Researcher: The binder here is a small helical protein, and the target is the bacterial molybdopterin synthase sulfur carrier subunit, a small protein that delivers sulfur for molybdenum cofactor synthesis. The surface it covers is an exposed face of strands, greasy in the middle, with charged residues and flexible loops around it. These are the sequences.

Target: MRIHIKYLVNIRELTGKKQEYVDFPNSSTLKDFADWLQEQYALVLPSRSIMTLLNGKNWNCYPEKIATKVQDGDEIVLFPPISGG

Starting binder: NHKLEKIKRAIKKLVEQMEANPAVPDKFLRQFRKLHERFEGGEMDLEEVEIIFRYLLQNLAEYAEENPEKKEKLAKVIADASIIDAMIPNLVNQ

Here is the predicted structure of the unmutated complex.
């Protein structure tokens, strides 16, 4: 299955790209995405310094949290917290 | 760029409206103010503003639904923010 990942603001600089498409095995979860992200860019999720949206909603709004399954065509967006305080 | 300045102006006015409305929790005011500051400072392109503004608006709208005693007091701010949310994609496509 193919996932669209967007890196906004300073996250774009940390990864060196604005976006990418990545293939994940069927039944992959946000945890598997987090493991991939750490391997690829040394970015650790969850993080207080990185907001993670799955299809426009913060991951923590889903009942299964990081164990939420991702599906073909899903969009993951990463950006810094908007307020530092 | 005329499109960028129009959106910047609209968000600035929304922030001023929030500053004048005691029902808006300080957390949401700070988030929209910071979004505006980063956009004004050139740290974000219009697509990034669209995504993050929509996320912040979703959170404010959810807060209003969870706090019915404030819902009427927040209705105009949310309505005006929704107009801005709809305006951003139209300006990007033009």
């Amino acid at each position: 299955m193919r996932i669209h990942i967007k890196y906004l603001v300073n996250i774009r600089e940390l990864t060196g790209k604005k976006q990418e498409y990545v293939d994940f095995p069927n039944s992959s979860t946000l945890k598997d995405f987090a493991d991939w992200l750490q391997e690829q860019y040394a970015l650790v999720l969850p993080s207080r310094s990185i907001m993670t949206l799955l299809n426009g909603k913060n991951w923590n709004c889903y009942p299964e949290k990081i164990a939420t399954k991702v599906q073909d065509g899903d969009e993951i967006v990463l950006f810094p917290p908007i307020s530092g305080g | 760029n005329h499109k960028l300045e129009k959106i910047k102006r609209a968000i600035k006015k929304l922030v001023e409206q929030m500053e004048a409305n005691p029902a808006v929790p300080d957390k949401f005011l700070r988030q929209f103010r910071k979004l505006h500051e980063r956009f004004e400072g050139g740290e974000m392109d219009l697509e990034e503003v669209e995504i993050i503004f929509r996320y912040l608006l979703q959170n404010l709208a959810e807060y209003a639904e969870e706090n019915p005693e404030k819902k009427e007091k927040l209705a105009k701010v949310i309505a005006d923010a929704s107009i801005i949310d709809a305006m951003i994609p139209n300006l990007v496509n033009q």

Which parts of the two proteins meet?

Modeller: On the target, L8, M51, L53 and F79 form the greasy centre, I82 sits on a loop to one side, and K6, R12 and K18 supply positive charge. On the binder, most of the contact comes from helix 3: I51, I52 and Y55 cover the centre, while E47 and E48 pair with K6 and R12. D45, in the loop before that helix, pairs with K18, and K34 on helix 2 lies against I82. The structures are modelled, and the direction of every binding change is a computed prediction that no measurement has confirmed.

Researcher: Start with helix 3. What is the predicted consequence of E48N/I52F/Q58E for target engagement?

Modeller: Probably much weaker engagement, so the starting design remains the best design so far. E48 had packed on the target's L8 and V9, hydrogen-bonded to the backbone of V9 and formed a salt bridge with R12. I52 had packed on L8, F79 and I82, and Q58 only grazed G56. With all three replacements the model no longer settles on a binding pose it can trust, so the new contacts can't be read. Asparagine has no charge to offer R12, which may contribute, but the trial can't separate the three.

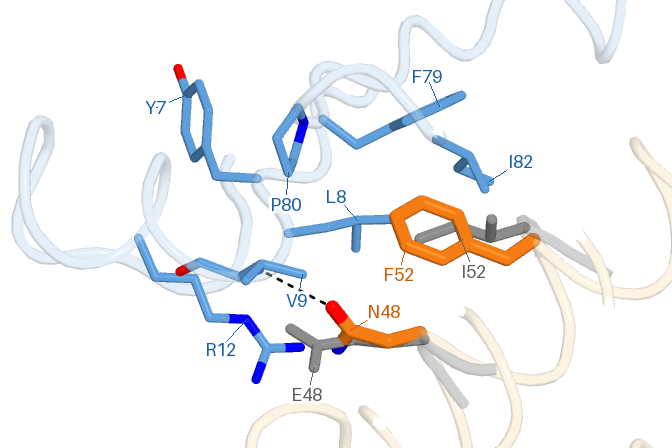
Replacements I52F and E48N near the target's L8, V9, R12, F79 and I82, with the old side chains in gray, the new ones in orange and the target's residues in blue. Only one of the repeated predictions is pictured each time, with dashes for its possible hydrogen bonds; the description keeps to bonds found in a majority of the models.

Researcher: Does L56F, further along helix 3, improve binding to the target?

Modeller: No, it's predicted to be roughly neutral, and it isn't carried forward. L56 makes only marginal contact with the target's I82. F56 packs against I82 properly, and the binder's R38 now does too. The extra contact brings no predicted benefit, perhaps because a larger ring adds little beside a residue that is already partly covered.

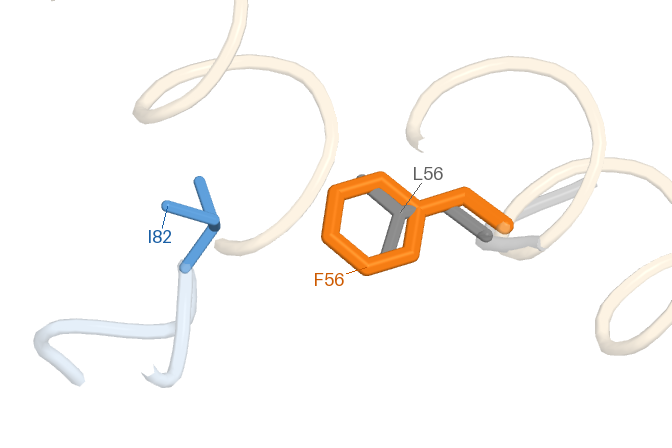
Replacement L56F beside the target's I82.

Researcher: With Y55H, is binding to the target tightened or loosened?

Modeller: Loosened, and by a large margin in the prediction, so Y55 stays. Y55 packs on the target's M51, L53 and F79 and hydrogen-bonds to N58. H55 still lies on L53 and F79 but loses both M51 and the hydrogen bond. Histidine's ring is smaller and more polar than tyrosine's, so it probably fills this greasy patch less well.

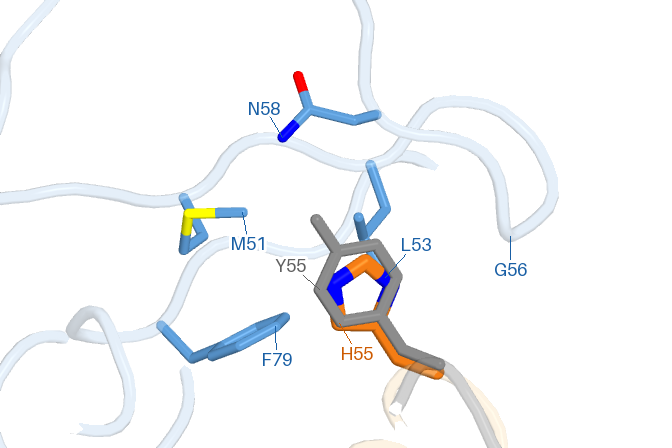
Replacement Y55H near the target's M51, L53, N58 and F79.

Researcher: Is E66R, towards the far end of helix 3, expected to be affinity-enhancing or affinity-reducing?

Modeller: Expected to be neither, and the best design so far is unchanged. Neither E66 nor R66 has a lasting contact with the target in the models. Even a full reversal of charge seems to matter little this far from the interface.

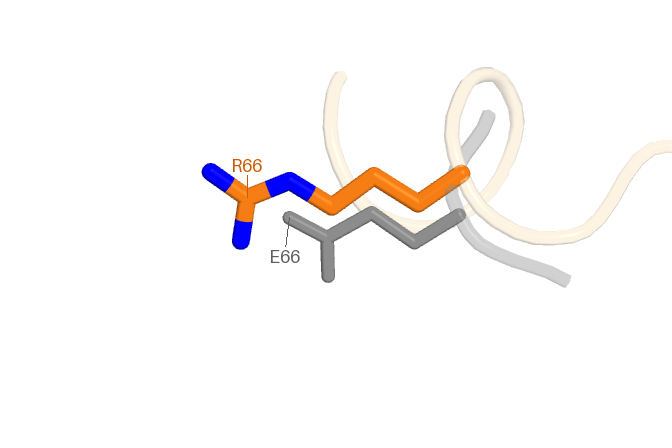
Replacement E66R, with no target residue close enough to be drawn.

Researcher: Does I52M leave binding unchanged?

Modeller: No, predicted binding goes down, plainly though not drastically, and I52 is kept. The residue sits mid-interface, and M52 packs on the same target residues as I52 did: L8, F79 and I82. The one listed loss is elsewhere, the hydrogen bond from the binder's Y55 to N58. The contacts therefore explain little. One possibility is that methionine's more flexible chain pays a higher price for being held in place.

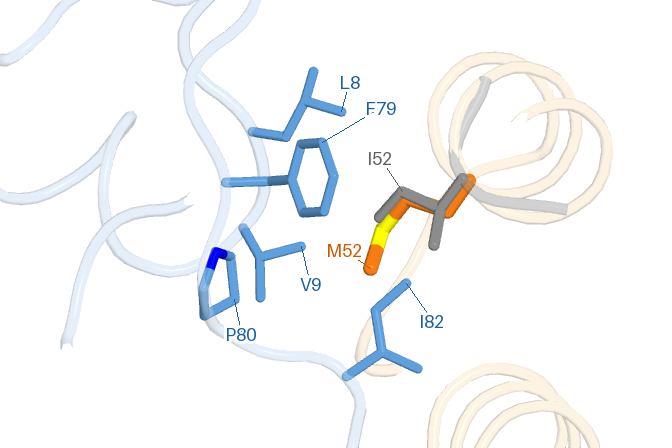
Replacement I52M near the target's L8, F79 and I82.

Researcher: Now one replacement in each of three regions: R38D on helix 2, D45E in the loop and Y55Q on helix 3. How would you label the R38D/D45E/Y55Q variant with respect to binding?

Modeller: Loss, and a large one by prediction, so none of the three is kept. R38 had only brushed the target's P80, P81 and I82, D45 had paired with K18, and Y55 had covered M51, L53 and F79 while bonding to N58. No trustworthy pose emerges for the variant. Glutamine has no aromatic ring to lay on the greasy patch, which may well hurt, but the trial can't assign blame among the three.

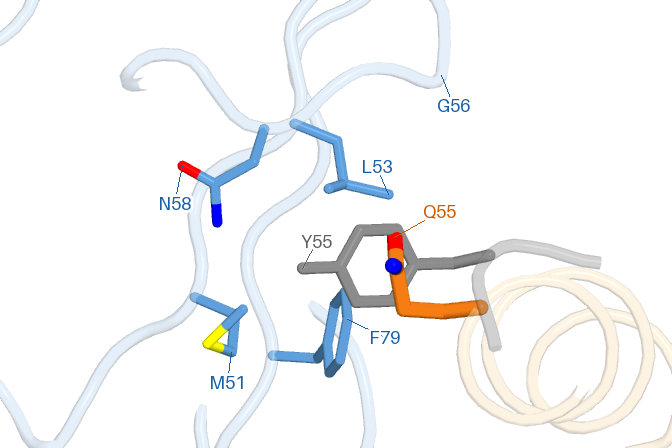
Replacement Y55Q near the target's M51, L53, N58 and F79.

Researcher: What is the predicted consequence of K34I/E47F/E48W, which puts greasy side chains in place of charged ones on helices 2 and 3?

Modeller: Probably much weaker engagement, and the best design so far stands. K34 had packed on the target's I82, E47 had a salt bridge with K6, and E48 had its contacts with L8, V9 and R12. The model again finds no pose it can rely on. The variant gives up two negative charges facing a positively charged rim, a likely problem, though the share of each replacement is unknown.

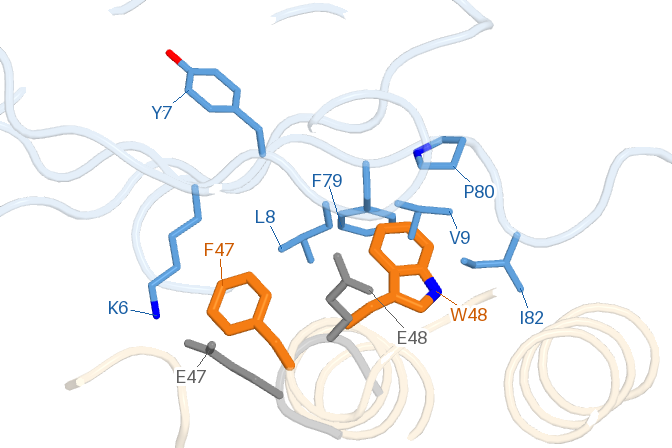
Replacements E48W and E47F, laid onto the earlier design's pose, near the target's K6, L8, V9 and F79.

Researcher: Does L56G improve binding to the target?

Modeller: No, it's predicted to make binding much worse, so L56 remains. The leucine only skimmed the target's I82, and G56 has no steady contact at all. So small a loss of contact doesn't account for so large a drop. Glycine is known to loosen helices, so the damage may lie in helix 3 itself.

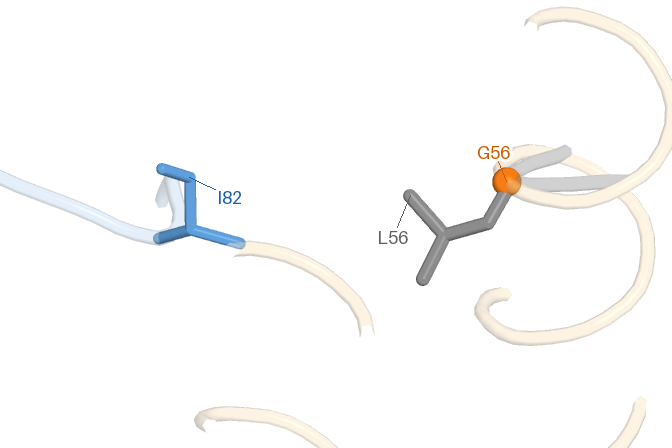
Replacement L56G beside the target's I82.

Researcher: With I51W, also on helix 3, is binding to the target tightened or loosened?

Modeller: Loosened, strongly so in the prediction, and I51 is retained. I51 packs on the target's L8. W51 keeps that contact and adds E75 and V77, and the binder's R30 now packs on G84. Yet the neighbouring I52 loses its hold on L8. The bulk of tryptophan probably pushes the surroundings out of a good fit, so more contacts don't mean better predicted binding here.

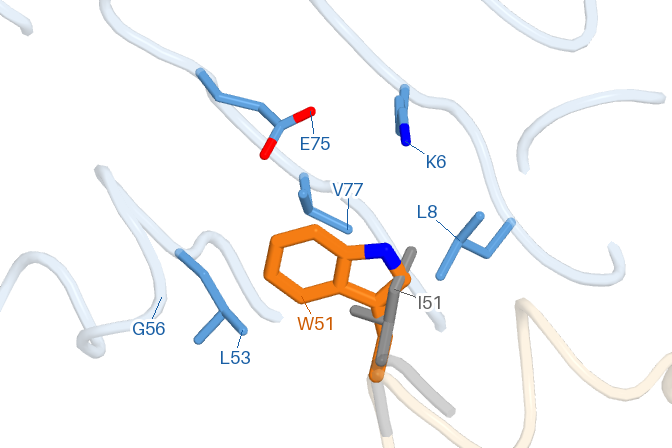
Replacement I51W near the target's L8, E75 and V77.

Researcher: Is R30A/I52Y/L56I, with one replacement on helix 2 and two on helix 3, expected to be affinity-enhancing or affinity-reducing?

Modeller: Expected to be reducing, by a wide margin, and nothing is carried forward. R30 barely met the target's S83, while A30 packs on G84. Y52 keeps F79 and I82 and hydrogen-bonds to the backbone of P80, but gives up L8. I56 packs on I82, where L56 only grazed it. Elsewhere, the binder's L35 gains I82 and I51 gains F79, while D45 loses its salt bridge with K18. The tyrosine may be too large for the space I52 filled, though the combination leaves that open.

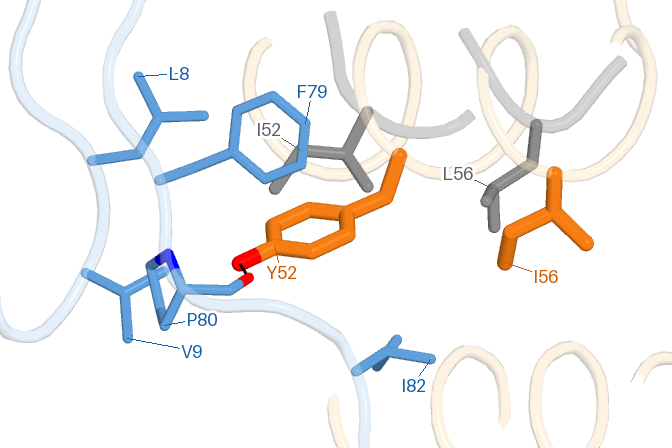
Replacements I52Y and L56I near the target's L8, F79, P80 and I82.

Researcher: Does K34R/L56M/Q58D leave binding unchanged?

Modeller: Yes, by prediction it's about unchanged, and the best design so far stays as it was. On helix 2, R34 packs on the target's I82 just as K34 did. On helix 3, M56 packs on I82 more firmly than L56, while D58 loses the slight touch Q58 had on G56. Arginine keeps lysine's positive charge and length, so that replacement looks conservative, but offsetting effects among the three can't be ruled out.

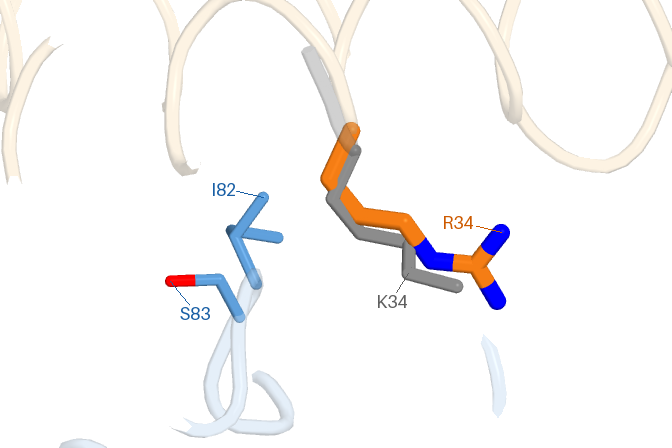
Replacement K34R near the target's I82 and S83.

Researcher: How would you label the Q31E/L35G/E47S variant, with two replacements on helix 2 and one at the start of helix 3?

Modeller: Loss, and a large one by prediction, so the design isn't updated. E31 packs on the target's I82 and S83, which Q31 had only skimmed, and the binder's R38 gains a hydrogen bond to the backbone of P81. Against that, G35 drops L35's light touch on I82, S47 can't replace E47's salt bridge with K6, and Y55 loses its hydrogen bond to N58. Serine's lack of charge explains the missing salt bridge, but not how the whole loss divides.

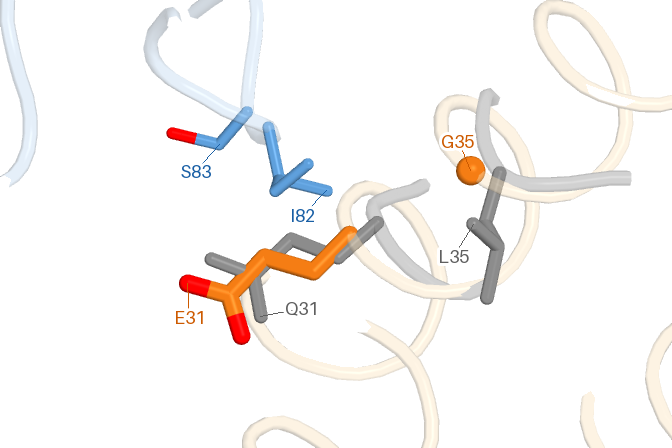
Replacements Q31E and L35G near the target's I82 and S83.

Researcher: What is the predicted consequence of K34A/D45G/E47Q for target engagement?

Modeller: Probably weaker engagement, a plain loss rather than a large one, and all three original residues stay. A34 still packs on the target's I82. G45 and Q47 have no steady contact, so the salt bridges to K18 and K6 both disappear. Losing two negative charges opposite two lysines is a reasonable explanation, though K34A may also play a part.

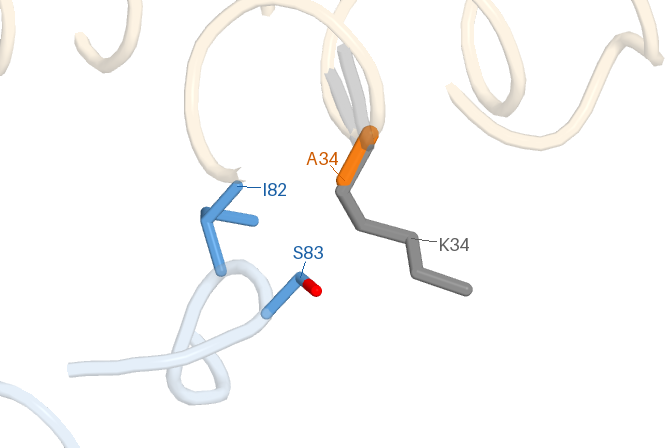
Replacement K34A near the target's I82 and S83.

Researcher: Does D45E alone, in the loop before helix 3, improve binding to the target?

Modeller: Yes, predicted binding improves plainly, and E45 is carried forward into a new best design so far. E45 keeps the salt bridge with the target's K18. Oddly, two other contacts drop out of the model: E47 with K6, and Y55's hydrogen bond to N58. The contact list doesn't explain the gain. Glutamate has the same charge on a longer chain, which may let it reach K18 more comfortably.

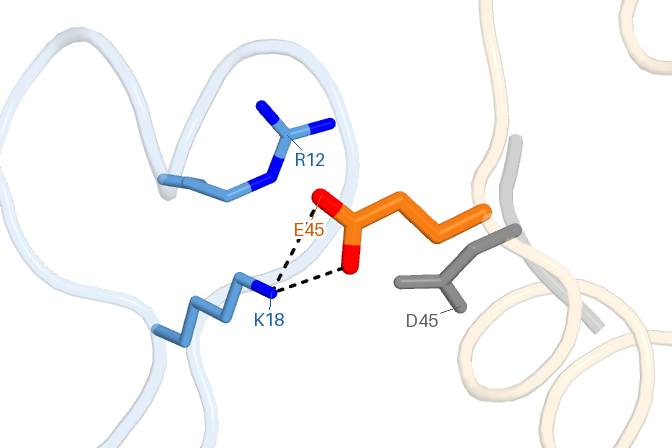
Replacement D45E near the target's R12 and K18.

Researcher: Building on E45, is binding tightened or loosened with K34R/R38M/E48D?

Modeller: Tightened, plainly so in the prediction, and all three join E45 in the best design so far. On helix 2, R34 packs on the target's S83 as well as I82, while M38 makes only slight contact with V9 and I82. On helix 3, D48 keeps everything E48 had: packing on L8 and V9, the hydrogen bond to V9's backbone and the salt bridge with R12. Elsewhere, the binder's M44 now packs on I82 and E47 pairs with K18. Aspartate keeps the negative charge R12 needs, which fits the preserved salt bridge, but no single replacement can be given the credit.

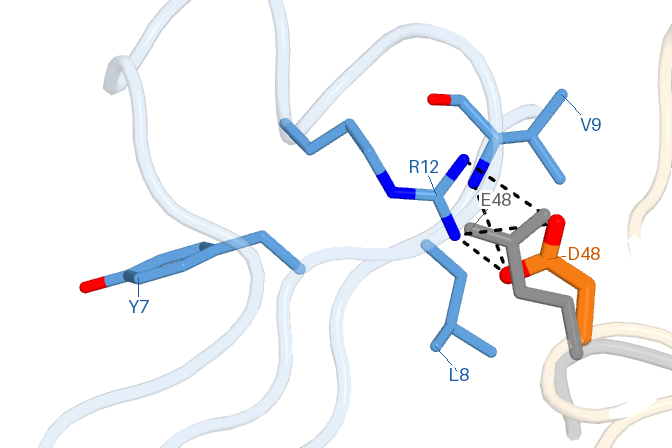
Replacement E48D near the target's L8, V9 and R12.

Researcher: Is Q58R, on helix 3, expected to be affinity-enhancing or affinity-reducing?

Modeller: Expected to be neither, so Q58 stays. Q58 barely meets the target's G56, and R58 touches N55 and G56 just as lightly. Neither target residue is charged, so arginine's positive charge probably finds no partner there.

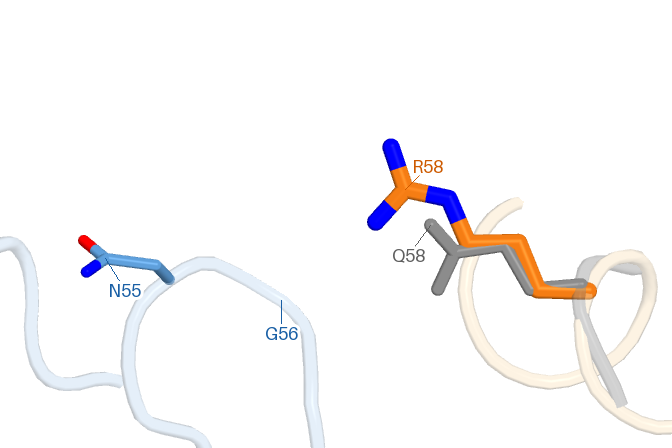
Replacement Q58R near the target's N55 and G56.

Researcher: Does L29T, on helix 2, leave binding unchanged?

Modeller: Yes, it's predicted to be about unchanged, and L29 is kept. Neither residue has a steady contact with the target, so swapping a greasy side chain for a small polar one has little at the interface to disturb.

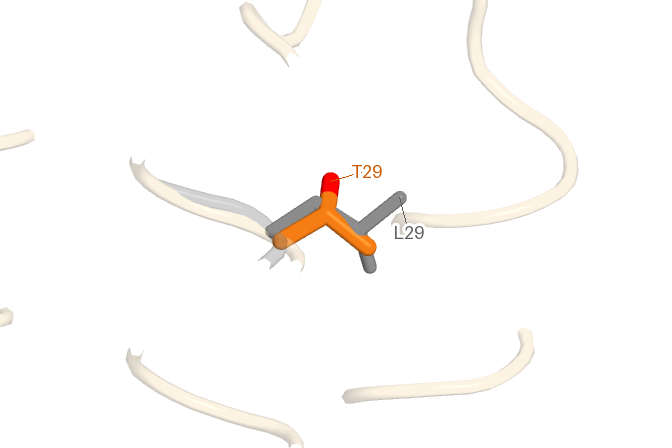
Replacement L29T, with no target residue close enough to be drawn.

Researcher: How would you label the Q31W/D48N/I52L variant, which changes helix 2 once and helix 3 twice?

Modeller: Loss, and a large one by prediction, so the best design so far holds. In that design Q31 packs on the target's I82, D48 serves L8, V9 and R12, and I52 packs on L8, F79 and I82. The variant yields no dependable pose. N48 lacks the charge that pairs with R12, which may matter, but the three can't be told apart.

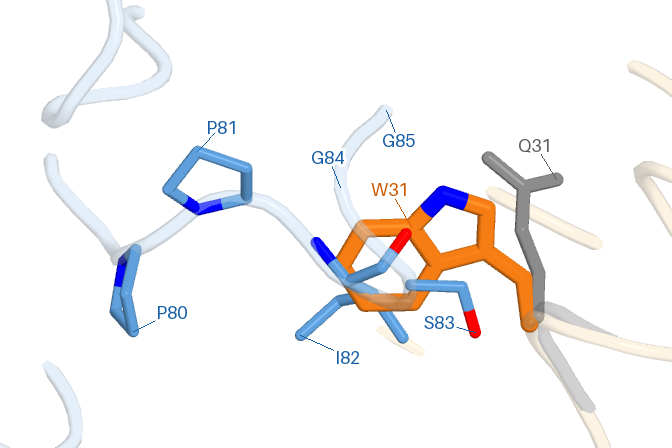
Replacement Q31W, laid onto the earlier design's pose, near the target's P80, P81, I82 and S83.

Researcher: What is the predicted consequence of V92A, on helix 4?

Modeller: Probably no change in engagement, and V92 stays. Neither valine nor alanine has a steady contact with the target, so trimming a side chain there should cost the interface little.

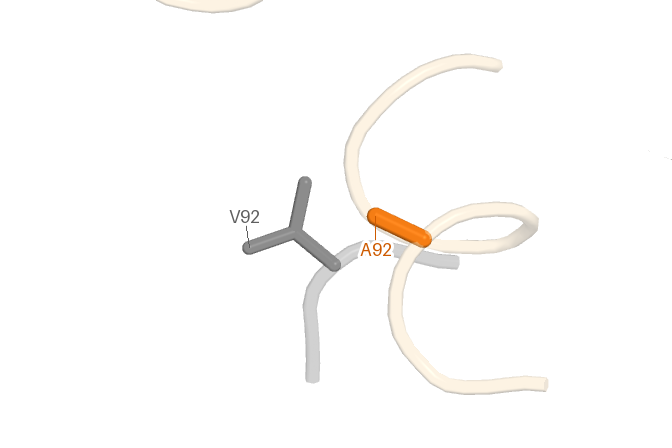
Replacement V92A, with no target residue close enough to be drawn.

Researcher: Which design is best overall, then?

Modeller: The one carrying K34R/R38M/D45E/E48D relative to the start. It's predicted to bind far better than the starting design, and its modelled interface is a confident one.

Best design: NHKLEKIKRAIKKLVEQMEANPAVPDKFLRQFRRLHEMFEGGEMELEDVEIIFRYLLQNLAEYAEENPEKKEKLAKVIADASIIDAMIPNLVNQ

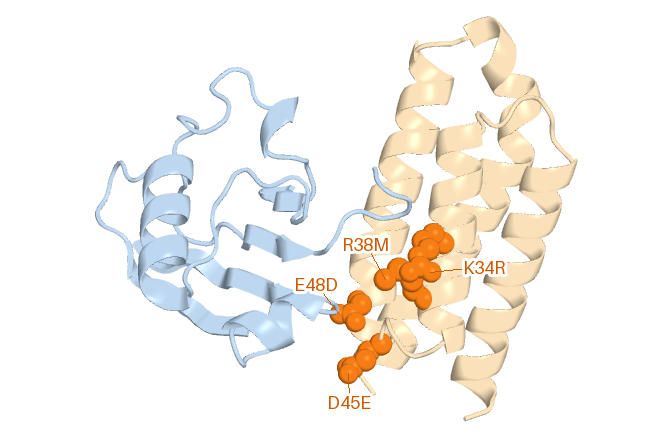
The whole final complex, with the target in pale blue, the binder in pale orange and the side chains that differ from the start as orange spheres.

Researcher: What does this target want from a binder?

Modeller: The predictions favor a snug greasy centre with negative charge along one side. At 55 they favor tyrosine over M51, L53 and F79: histidine alone costs a lot, and glutamine appears only in a losing combination. The hydrogen bond to N58 looks dispensable, since the best design lacks it. At 51 and 52 they favor isoleucine. Tryptophan at 51 and methionine at 52 each lose on their own, while phenylalanine, tyrosine and leucine at 52 appear only in losing combinations.

Researcher: And the charged positions?

Modeller: An acid at 48 suits R12, and either glutamate or aspartate keeps that salt bridge. At 45, glutamate is favored over aspartate opposite K18. An acid at 47 can pair with K6 or K18. Uncharged replacements at these three positions occur only in losing combinations, so their separate costs are unknown. At 34, arginine is part of the best design and packs on I82 and S83, but its own contribution isn't isolated, nor is that of methionine at 38.

Researcher: What should be avoided, and where is there freedom?

Modeller: Avoid glycine at 56, where phenylalanine alone is tolerated, and don't trade a good fit in the centre for bulk. Extra contacts alone don't predict a gain. Positions 29, 66 and 92 sit away from the interface and 58 at its edge, and the single replacements tried there are predicted to be neutral, so they look like the places to adjust other properties.